# Mutating a minibinder against an Aspergillus TIR domain-containing protein

The target is a TIR domain-containing protein from Aspergillus.

Target sequence: MIERAESCSLHSPWEPSEATVAPQQLISHAYNCIIFYRWTSPDGMSERGRVMARLVAEMMEEAKRRVWLDQWEMRRDTTPDQVVRRISDIFLSVPKVVILAAPGDWNRFTNADDIHRWEWELSLQSDKKIWILRYGVPETTQTLSKEQLATDLRKHSGRLADLVMNGNIQVRVLTMDNLKRVLREVV

Starting binder sequence: MTREEKIKQIKEIMDPILITGKFSPEVLKKISEGMRKFLEEHSGELSEDDIELIEDFLEILALLRKRQ

Predicted complex (target, then binder):
């Protein structure tokens, strides 16, 4: 299993998505989307994000959508710098981003070195379609809104909240009742 | 137990499994077997929505059981 974003340097040579890059990875491993997620709860007591991401990825693969998932693509001992490089390399070639979000996943966003925060920034600064799939919260008009997402994020990062308001995003809430229906929209 | 009460109980079993990420393959298998048996015994009394929900839960449980 790959653990991400605990305490790492984010000073890798990240490039904007418009850079010209050789498409060798695209030719060999074309992907419909990439999934970003916080692996564990902030207190380390649950691997909910790892499990949810794998479930979402497997359901999308059954629907014939190829998913880039770090659990499948990288070794457990991959360093934070290697994670950033691998994601930077593949990000140019995926048309769509899925970000999973549960209560507490943003607690470390006050740390500028947090890799998951960087994944949010990378996504929101791109032109890609971004699906924010919230879980562990009830489905309401508020939890489905981009505005409430930004309000909630502002408690942890004003920068990300501002980016959300300008991003190409759709917000959904995953529950056991709606999981297949919501993922049909995403695929 | 009524049909409605059983469906509610099934939903209450599934939500914590996904949210906590803690489950055993044996528990998941027993839950799956119980849901299949419930469908076999009561499908004629269930709405199409209820049947689809239980079948969706069975698919989710199967995917979770494939994990190491």
């Amino acid at each position: 299993m790959i653990e991400r974003a605990e305490s790492c340097s984010l000073h890798s040579p990240w490039e904007p998505s418009e850079a010209t890059v050789a498409p060798q990875q695209l030719i060999s491993h074309a992907y419909n989307c990439i999934i970003f997620y916080r692996w564990t709860s902030p207190d380390g007591m649950s691997e909910r994000g790892r499990v949810m991401a794998r479930l979402v990825a497997e359901m999308m693969e059954e629907a014939k959508r190829r998913v880039w998932l770090d659990q499948w693509e990288m070794r457990r001992d991959t360093t934070p710098d290697q994670v950033v490089r691998r994601i930077s390399d593949i990000f140019l070639s995926v048309p769509k981003v899925v970000i999973l979000a549960a209560p507490g996943d943003w607690n470390r966003f006050t740390n500028a070195d947090d890799i998951h925060r960087w994944e949010w920034e990378l996504s929101l600064q791109s032109d890609k379609k971004i699906w924010i799939l919230r879980y562990g919260v009830p489905e309401t008009t508020q939890t489905l809104s981009k505005e409430q997402l930004a309000t909630d994020l502002r408690k942890h990062s004003g920068r990300l909240a501002d980016l959300v308001m300008n991003g190409n995003i759709q917000v959904r809430v995953l529950t056991m009742d709606n999981l297949k229906r919501v993922l049909r929209e995403v695929v | 137990m009524t049909r409605e009460e059983k469906i509610k109980q099934i939903k209450e079993i599934m939500d914590p499994i996904l949210i906590t990420g803690k489950f055993s393959p044996e528990v998941l298998k027993k839950i799956s077997e119980g849901m299949r048996k419930f469908l076999e015994e009561h499908s004629g009394e269930l709405s199409e929505d209820d049947i689809e929900l239980i079948e969706d839960f069975l698919e989710i449980l199967a995917l979770l059981r494939k994990r190491q």

All structures and binding effects described here are computed predictions, not measurements.

## Round 1: D56N and R67Q

In the model, D56N with R67Q seems to help binding, and the variant becomes the parent. The starting design has no reliable placement on the target. Now binder Asn56 hydrogen-bonds to target Lys180, while binder Gln67 rests against target Val51 and Arg54 and hydrogen-bonds to the Val51 backbone. Removing a positive charge near Arg54 may help, but neither mutation is tested alone.

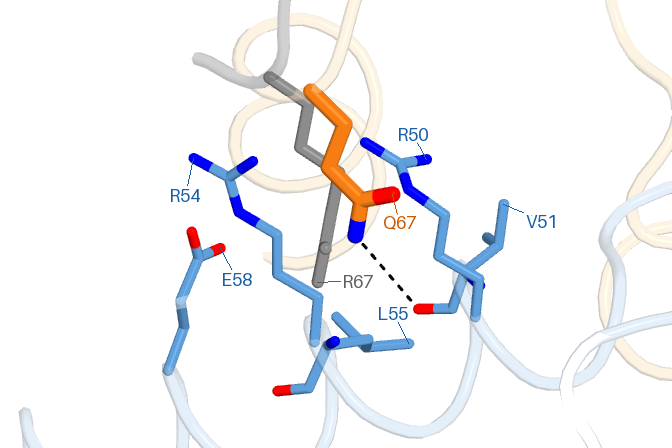
R67Q, with the old side chain gray, the new one orange, and target residues including Val51 and Arg54 blue. The close-ups each come from a single predicted structure, whose polar contacts are dashed; some don't hold up in repeat predictions, and the text doesn't count them.

## Round 2: I13V and S32A

With I13V and S32A, the complex is predicted to be more stable, and both are carried forward. Neither binder position makes lasting contact with the target before or after. Alanine generally favors helices more than serine does and might steady the binder's third helix, but the contacts do not explain the gain.

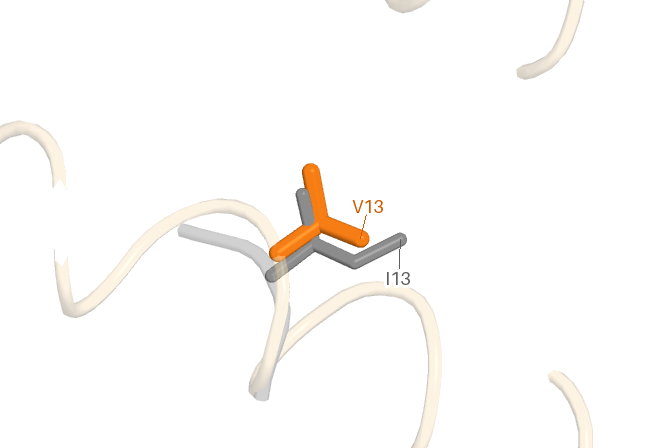
I13V, with no target residue near enough to draw.

## Round 3: F57M and I60M

For F57M with I60M, the prediction is far worse binding, so the parent stays. In its fourth helix, Phe57 lies against target Met176, and Ile60 meets target Leu55, Met59, Met176 and Leu179. The variant cannot be placed reliably. Flexible methionines, although hydrophobic, may fit this patch less well than a ring and a branched side chain.

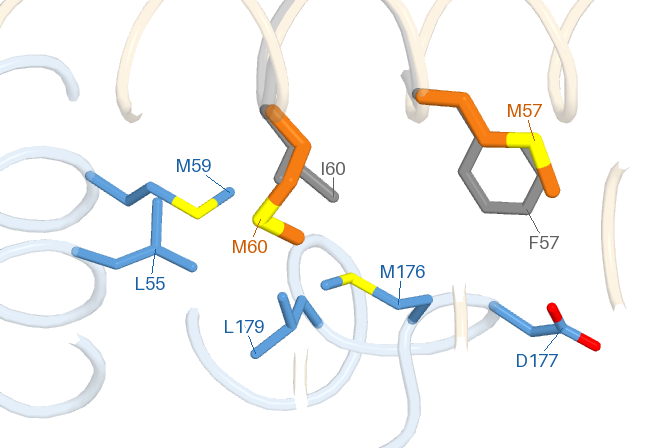
F57M and I60M overlaid on the parent's pose, with target Leu55, Met59, Met176 and Leu179.

## Round 4: M14V and I60V

The modelled hold of the M14V and I60V variant is about as firm as the parent's, and the pair is not adopted. Binder Val14 keeps methionine's contact with target Met176. Binder Val60 retains target Leu55, Met176 and Leu179 but loses Met59, and binder Ile17 leaves target Met176. Enough hydrophobic packing apparently survives.

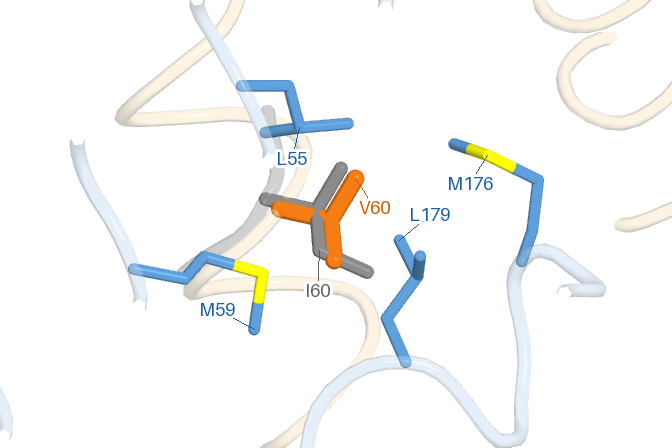
I60V with target Leu55, Met59, Met176 and Leu179.

## Round 5: E59Y and L63N

E59Y with L63N seems to hurt predicted binding severely and is dropped. In the parent, Glu59 forms a salt bridge with target Lys180, despite lying near the like charge of target Glu62. Binder Leu63 rests on target Leu55, Met59 and Glu62. No clear binding mode remains, suggesting that losing the salt bridge and a nonpolar side chain outweighs any relief of repulsion.

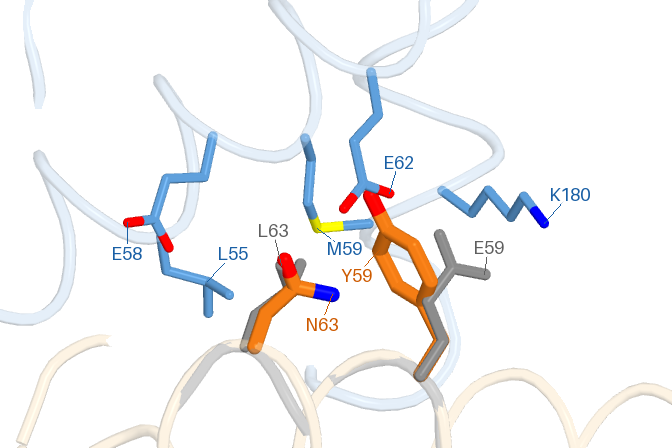
E59Y and L63N on the parent's pose, with target Leu55, Met59, Glu62 and Lys180.

## Round 6: L18V and I60V

If the binder acquires L18V and I60V, the complex is expected to be far less stable, so neither is kept. Leu18, in the parent's second helix, contacts target Met52, Thr175 and Met176, while binder Ile60 covers the patch around target Leu55. Shortening both leaves the placement uncertain. Since I60V is tolerated in round 4, suspicion falls on L18V or the combined loss of bulk.

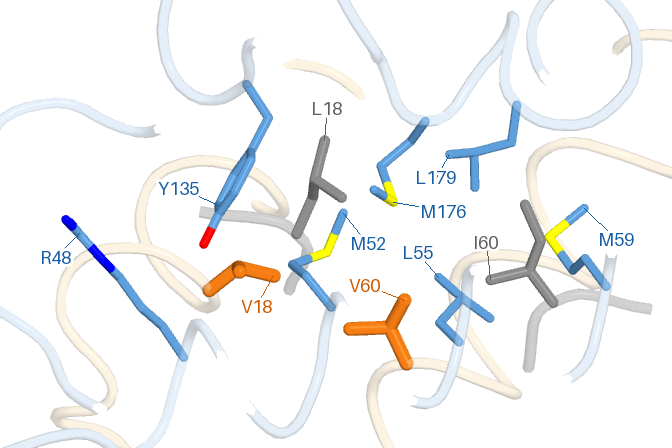
L18V and I60V with target Met52, Leu55, Met176 and Leu179.

## Round 7: I19M and N56H

The forecast for I19M with N56H is much weaker binding, and the parent stands. In this parent, Ile19 only grazes target Arg48 and Gly136, and Asn56 only brushes target Lys180, yet the variant has no dependable pose. The new side chains may fit poorly, but such light contacts do not explain so large a loss.

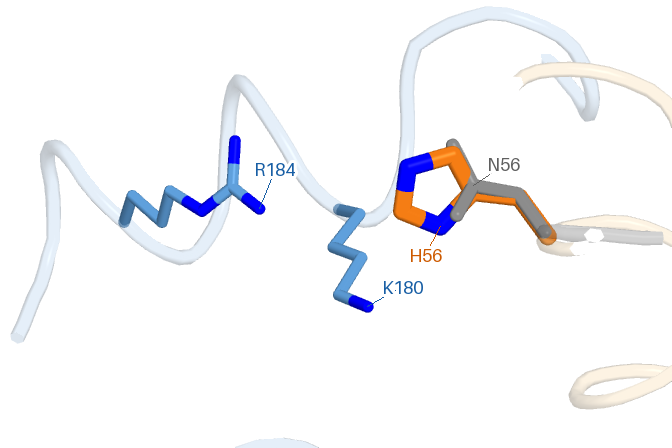
N56H on the parent's pose, with target Lys180 and Arg184.

## Round 8: L18I and Q67K

Compared with the parent, the L18I and Q67K variant has a looser predicted hold and is set aside. Binder Ile18 keeps target Met52 and Met176 and trades Thr175 for Leu55. Binder Lys67 loses glutamine's hydrogen bond to target Val51 and only skims target Arg54, possibly because their charges repel.

Elsewhere, binder Asn56 and the Leu63 backbone gain hydrogen bonds to target Lys180 and Arg54, respectively, and binder Lys66 gains a salt bridge with target Glu58. These apparently cannot offset the losses, which also include packing by binder Ile17, Lys22 and Phe23.

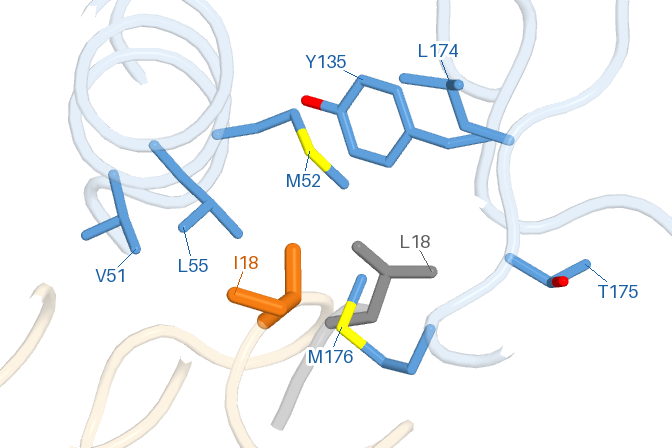
L18I with target Met52, Leu55, Thr175 and Met176.

## Round 9: L18E and Q68V

L18E with Q68V appears to damage modelled binding badly, and the pair is discarded. The parent's Leu18 sits against target Met52, Thr175 and Met176, whereas its terminal Gln68 has no regular partner. The variant finds no convincing placement, plausibly because this pose would press a charge against a largely nonpolar surface.

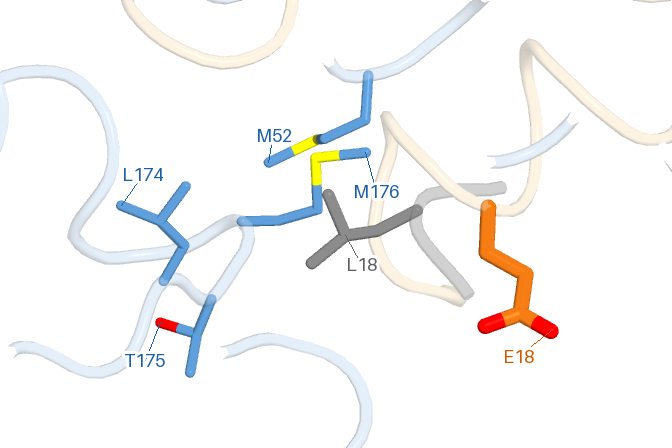
L18E on the parent's pose, with target Met52, Thr175 and Met176.

## Round 10: M14Q and L63V

With M14Q and L63V, the computed complex is much less stable, and the parent is retained. Its Met14 touches target Met176, and its Leu63 spans target Leu55, Met59 and Glu62. The variant lacks a well-defined pose. Glutamine's polarity, valine's shorter reach, or both could undermine this packing.

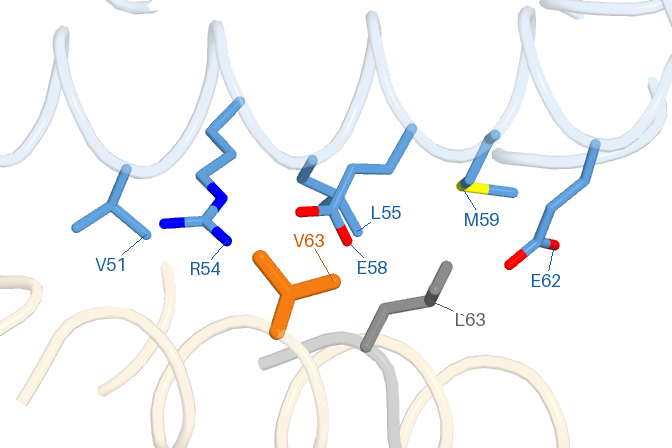
L63V with target Leu55, Glu58, Met59 and Glu62.

## Round 11: D15E and L18K

In short, D15E with L18K is predicted to bind far worse and is not carried forward. Asp15, in a binder loop, only just reaches target Met176 in the parent, while binder Leu18 packs there and on target Met52 and Thr175. No trustworthy pose emerges. As in round 9, a charge at position 18 probably conflicts with the parent's way of docking.

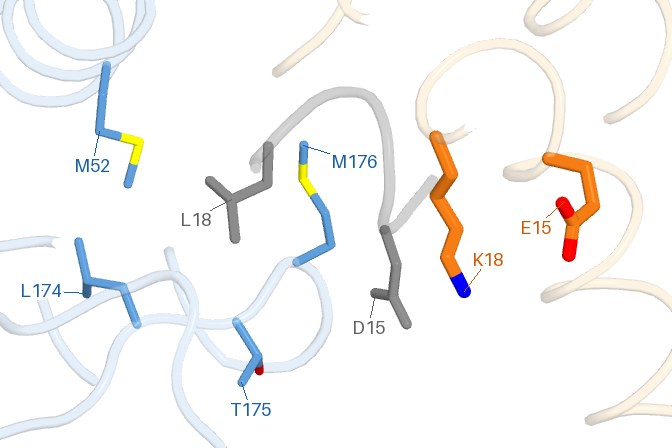
D15E and L18K on the parent's pose, with target Met52, Thr175 and Met176.

## Round 12: L18E and F57Y

Judged against the parent, the L18E and F57Y variant has a far firmer predicted hold, and it becomes the new parent. Binder Tyr57 preserves the ring's contact with target Met176 and adds packing and a hydrogen bond to target Asp177.

The pose also shifts. Binder Glu18 has no lasting target contact, and binder Pro16 now lies against target Tyr135, Thr175 and Met176. Binder Ile17 leaves target Met176, and binder Thr20 and Lys22 release target Ser46. Given round 9, tyrosine may support an arrangement that spares glutamate from burial, although F57Y is not tested alone.

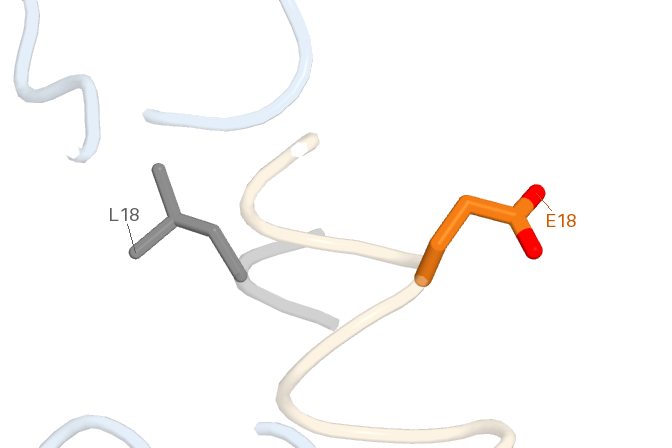
L18E, with the old binder overlaid on the new pose and no target residue near enough to draw.

## Round 13: I19G and L63A

I19G with L63A seems to weaken predicted binding greatly, and neither is kept. In the shifted pose, binder Ile19 packs against target Met176 and binder Leu63 against target Leu55. The variant cannot be positioned with confidence. Both mutations remove hydrophobic bulk, and glycine may also loosen the binder's second helix.

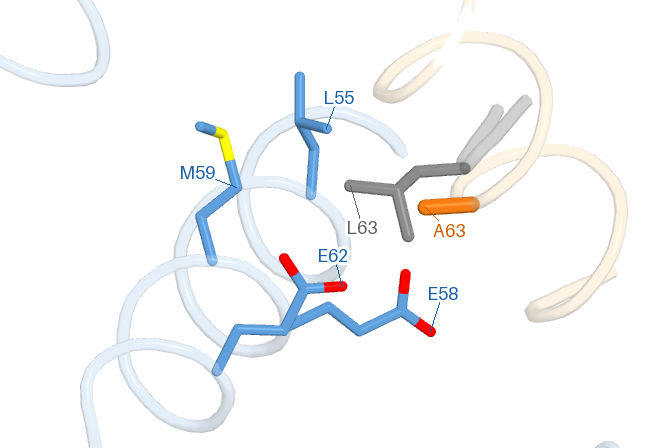
L63A on the parent's pose, with target Leu55, Glu58, Met59 and Glu62.

## Round 14: I19G and I60V

Given I19G and I60V, the complex is expected to be far less stable, leaving the parent unchanged. Its Ile19 and Ile60 both meet target Met176, and Ile60 also reaches target Leu55 and Leu179. No reliable pose remains, perhaps because packing around Met176 is trimmed on two binder helices at once.

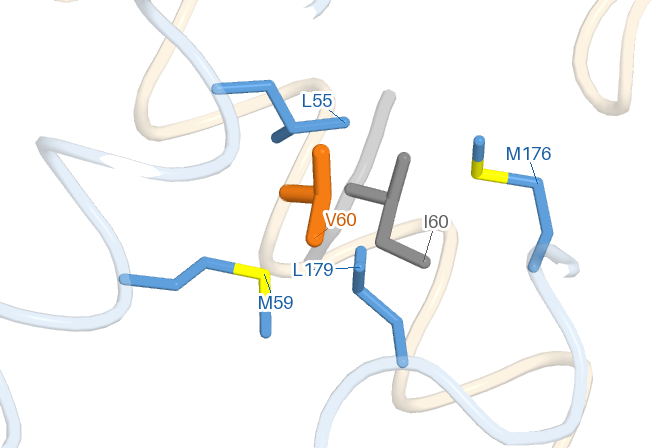
I60V on the parent's pose, with target Leu55, Met176 and Leu179.

## Round 15: I19G and I51V

For I19G with I51V, the model points to far worse binding, and the pair is dropped. Binder Ile51 has no consistent target contact, so losing binder Ile19 from target Met176 is the likelier reason the placement becomes uncertain. Every I19G variant fares this badly, though each carries a second mutation.

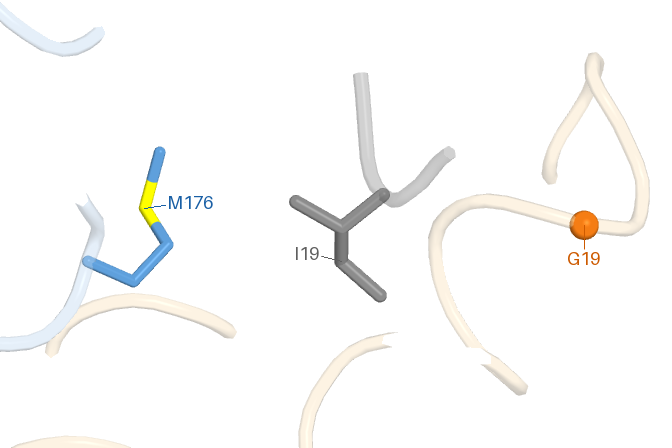
I19G on the parent's pose, with target Met176.

## Round 16: I17V and R65I

The computed hold with I17V and R65I is neither clearly firmer nor looser, so the parent stays. Binder Val17 keeps target Tyr135 but gives up isoleucine's contacts with target Arg48 and Gly136, which therefore seem dispensable. Binder position 65 makes no sustained target contact as either arginine or isoleucine.

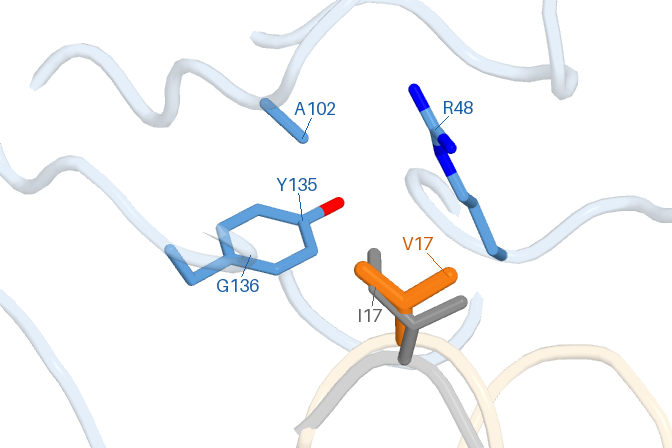
I17V with target Arg48, Ala102, Tyr135 and Gly136.

## Round 17: K22E and L63A

K22E with L63A seems to hurt modelled binding severely and is not adopted. The parent's Leu63 leans on target Leu55, while its loop residue Lys22 no longer has a steady partner. The variant has no settled placement. Lost leucine packing is a plausible cost, and the charge reversal may contribute in ways the contacts do not show.

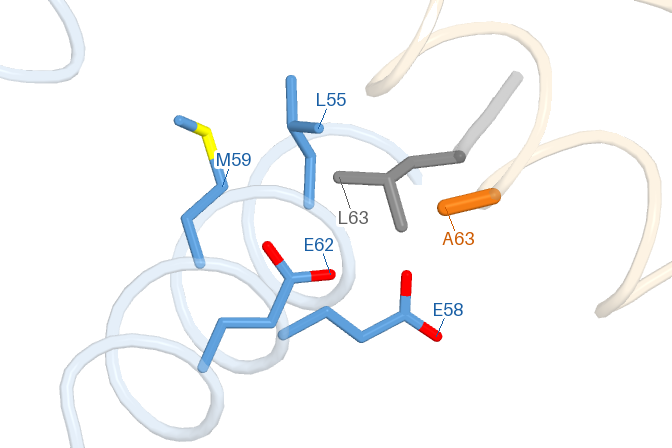
L63A overlaid on the parent's pose, near target Leu55, Glu58 and Met59.

## Round 18: I60V and L63A

With I60V and L63A, the complex is predicted to be less stable, and the parent is retained. A pose survives, but close packing fades: binder Val60 only brushes target Leu55, Met176 and Leu179, and binder Ala63 grazes target Leu55 and Glu58. Together they seem too small for this patch. The milder loss suggests that L63A alone does not account for rounds 13 and 17.

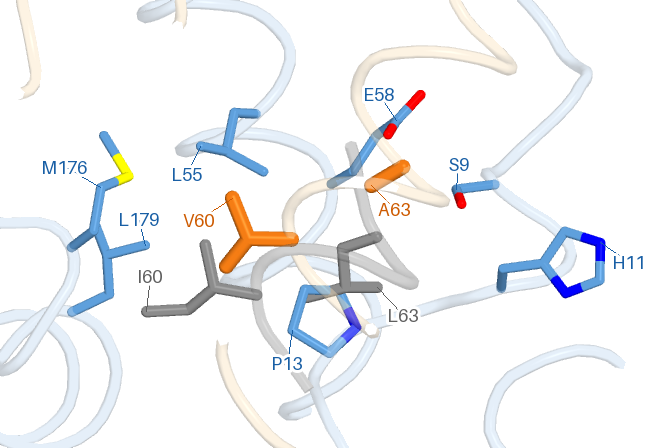
I60V and L63A with target Leu55, Glu58, Met176 and Leu179.

## Final design

The best design is the round 12 variant, carrying I13V, L18E, S32A, D56N, F57Y and R67Q. It has a confidently modelled interface and is predicted to bind far better than the starting design.

Final binder sequence: MTREEKIKQIKEVMDPIEITGKFSPEVLKKIAEGMRKFLEEHSGELSEDDIELIENYLEILALLRKQQ

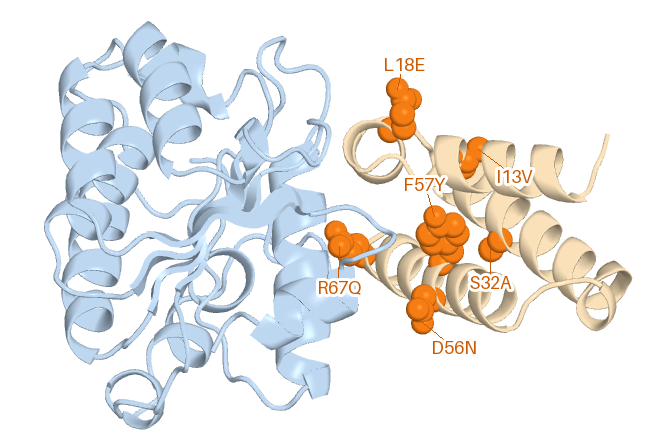
The final complex, with the target pale blue, the binder pale orange and side chains that differ from the start as orange spheres.

## What the predictions favor

The predictions favor hydrophobic coverage of target Met176 and Leu55. Binder Met14, Pro16, Ile19, Tyr57 and Ile60 gather around the former, and binder Ile60, Leu63 and Leu64 cover the latter. Binder Ile17 extends the interface to target Tyr135, and binder Thr20 to target Arg48, Val51 and Met52.

Around this core, they favor matched polar groups. Binder Tyr57 offers a hydrogen bond to target Asp177, which binder Leu53 also touches. An amide at binder position 56 and an acid at 59 engage target Lys180, and a neutral glutamine at 67 reaches the backbone of target Val51.

Because mutations come in pairs, the warnings are inferences. The predictions disfavor glycine at binder position 19, smaller or polar residues at 63, methionines at both 57 and 60, and a positive charge at 67. Valine at 60 is tolerated only alongside M14V. A charge at 18 is disfavored where that position faces the target's methionines, and is accommodated only as glutamate in the shifted pose with Tyr57.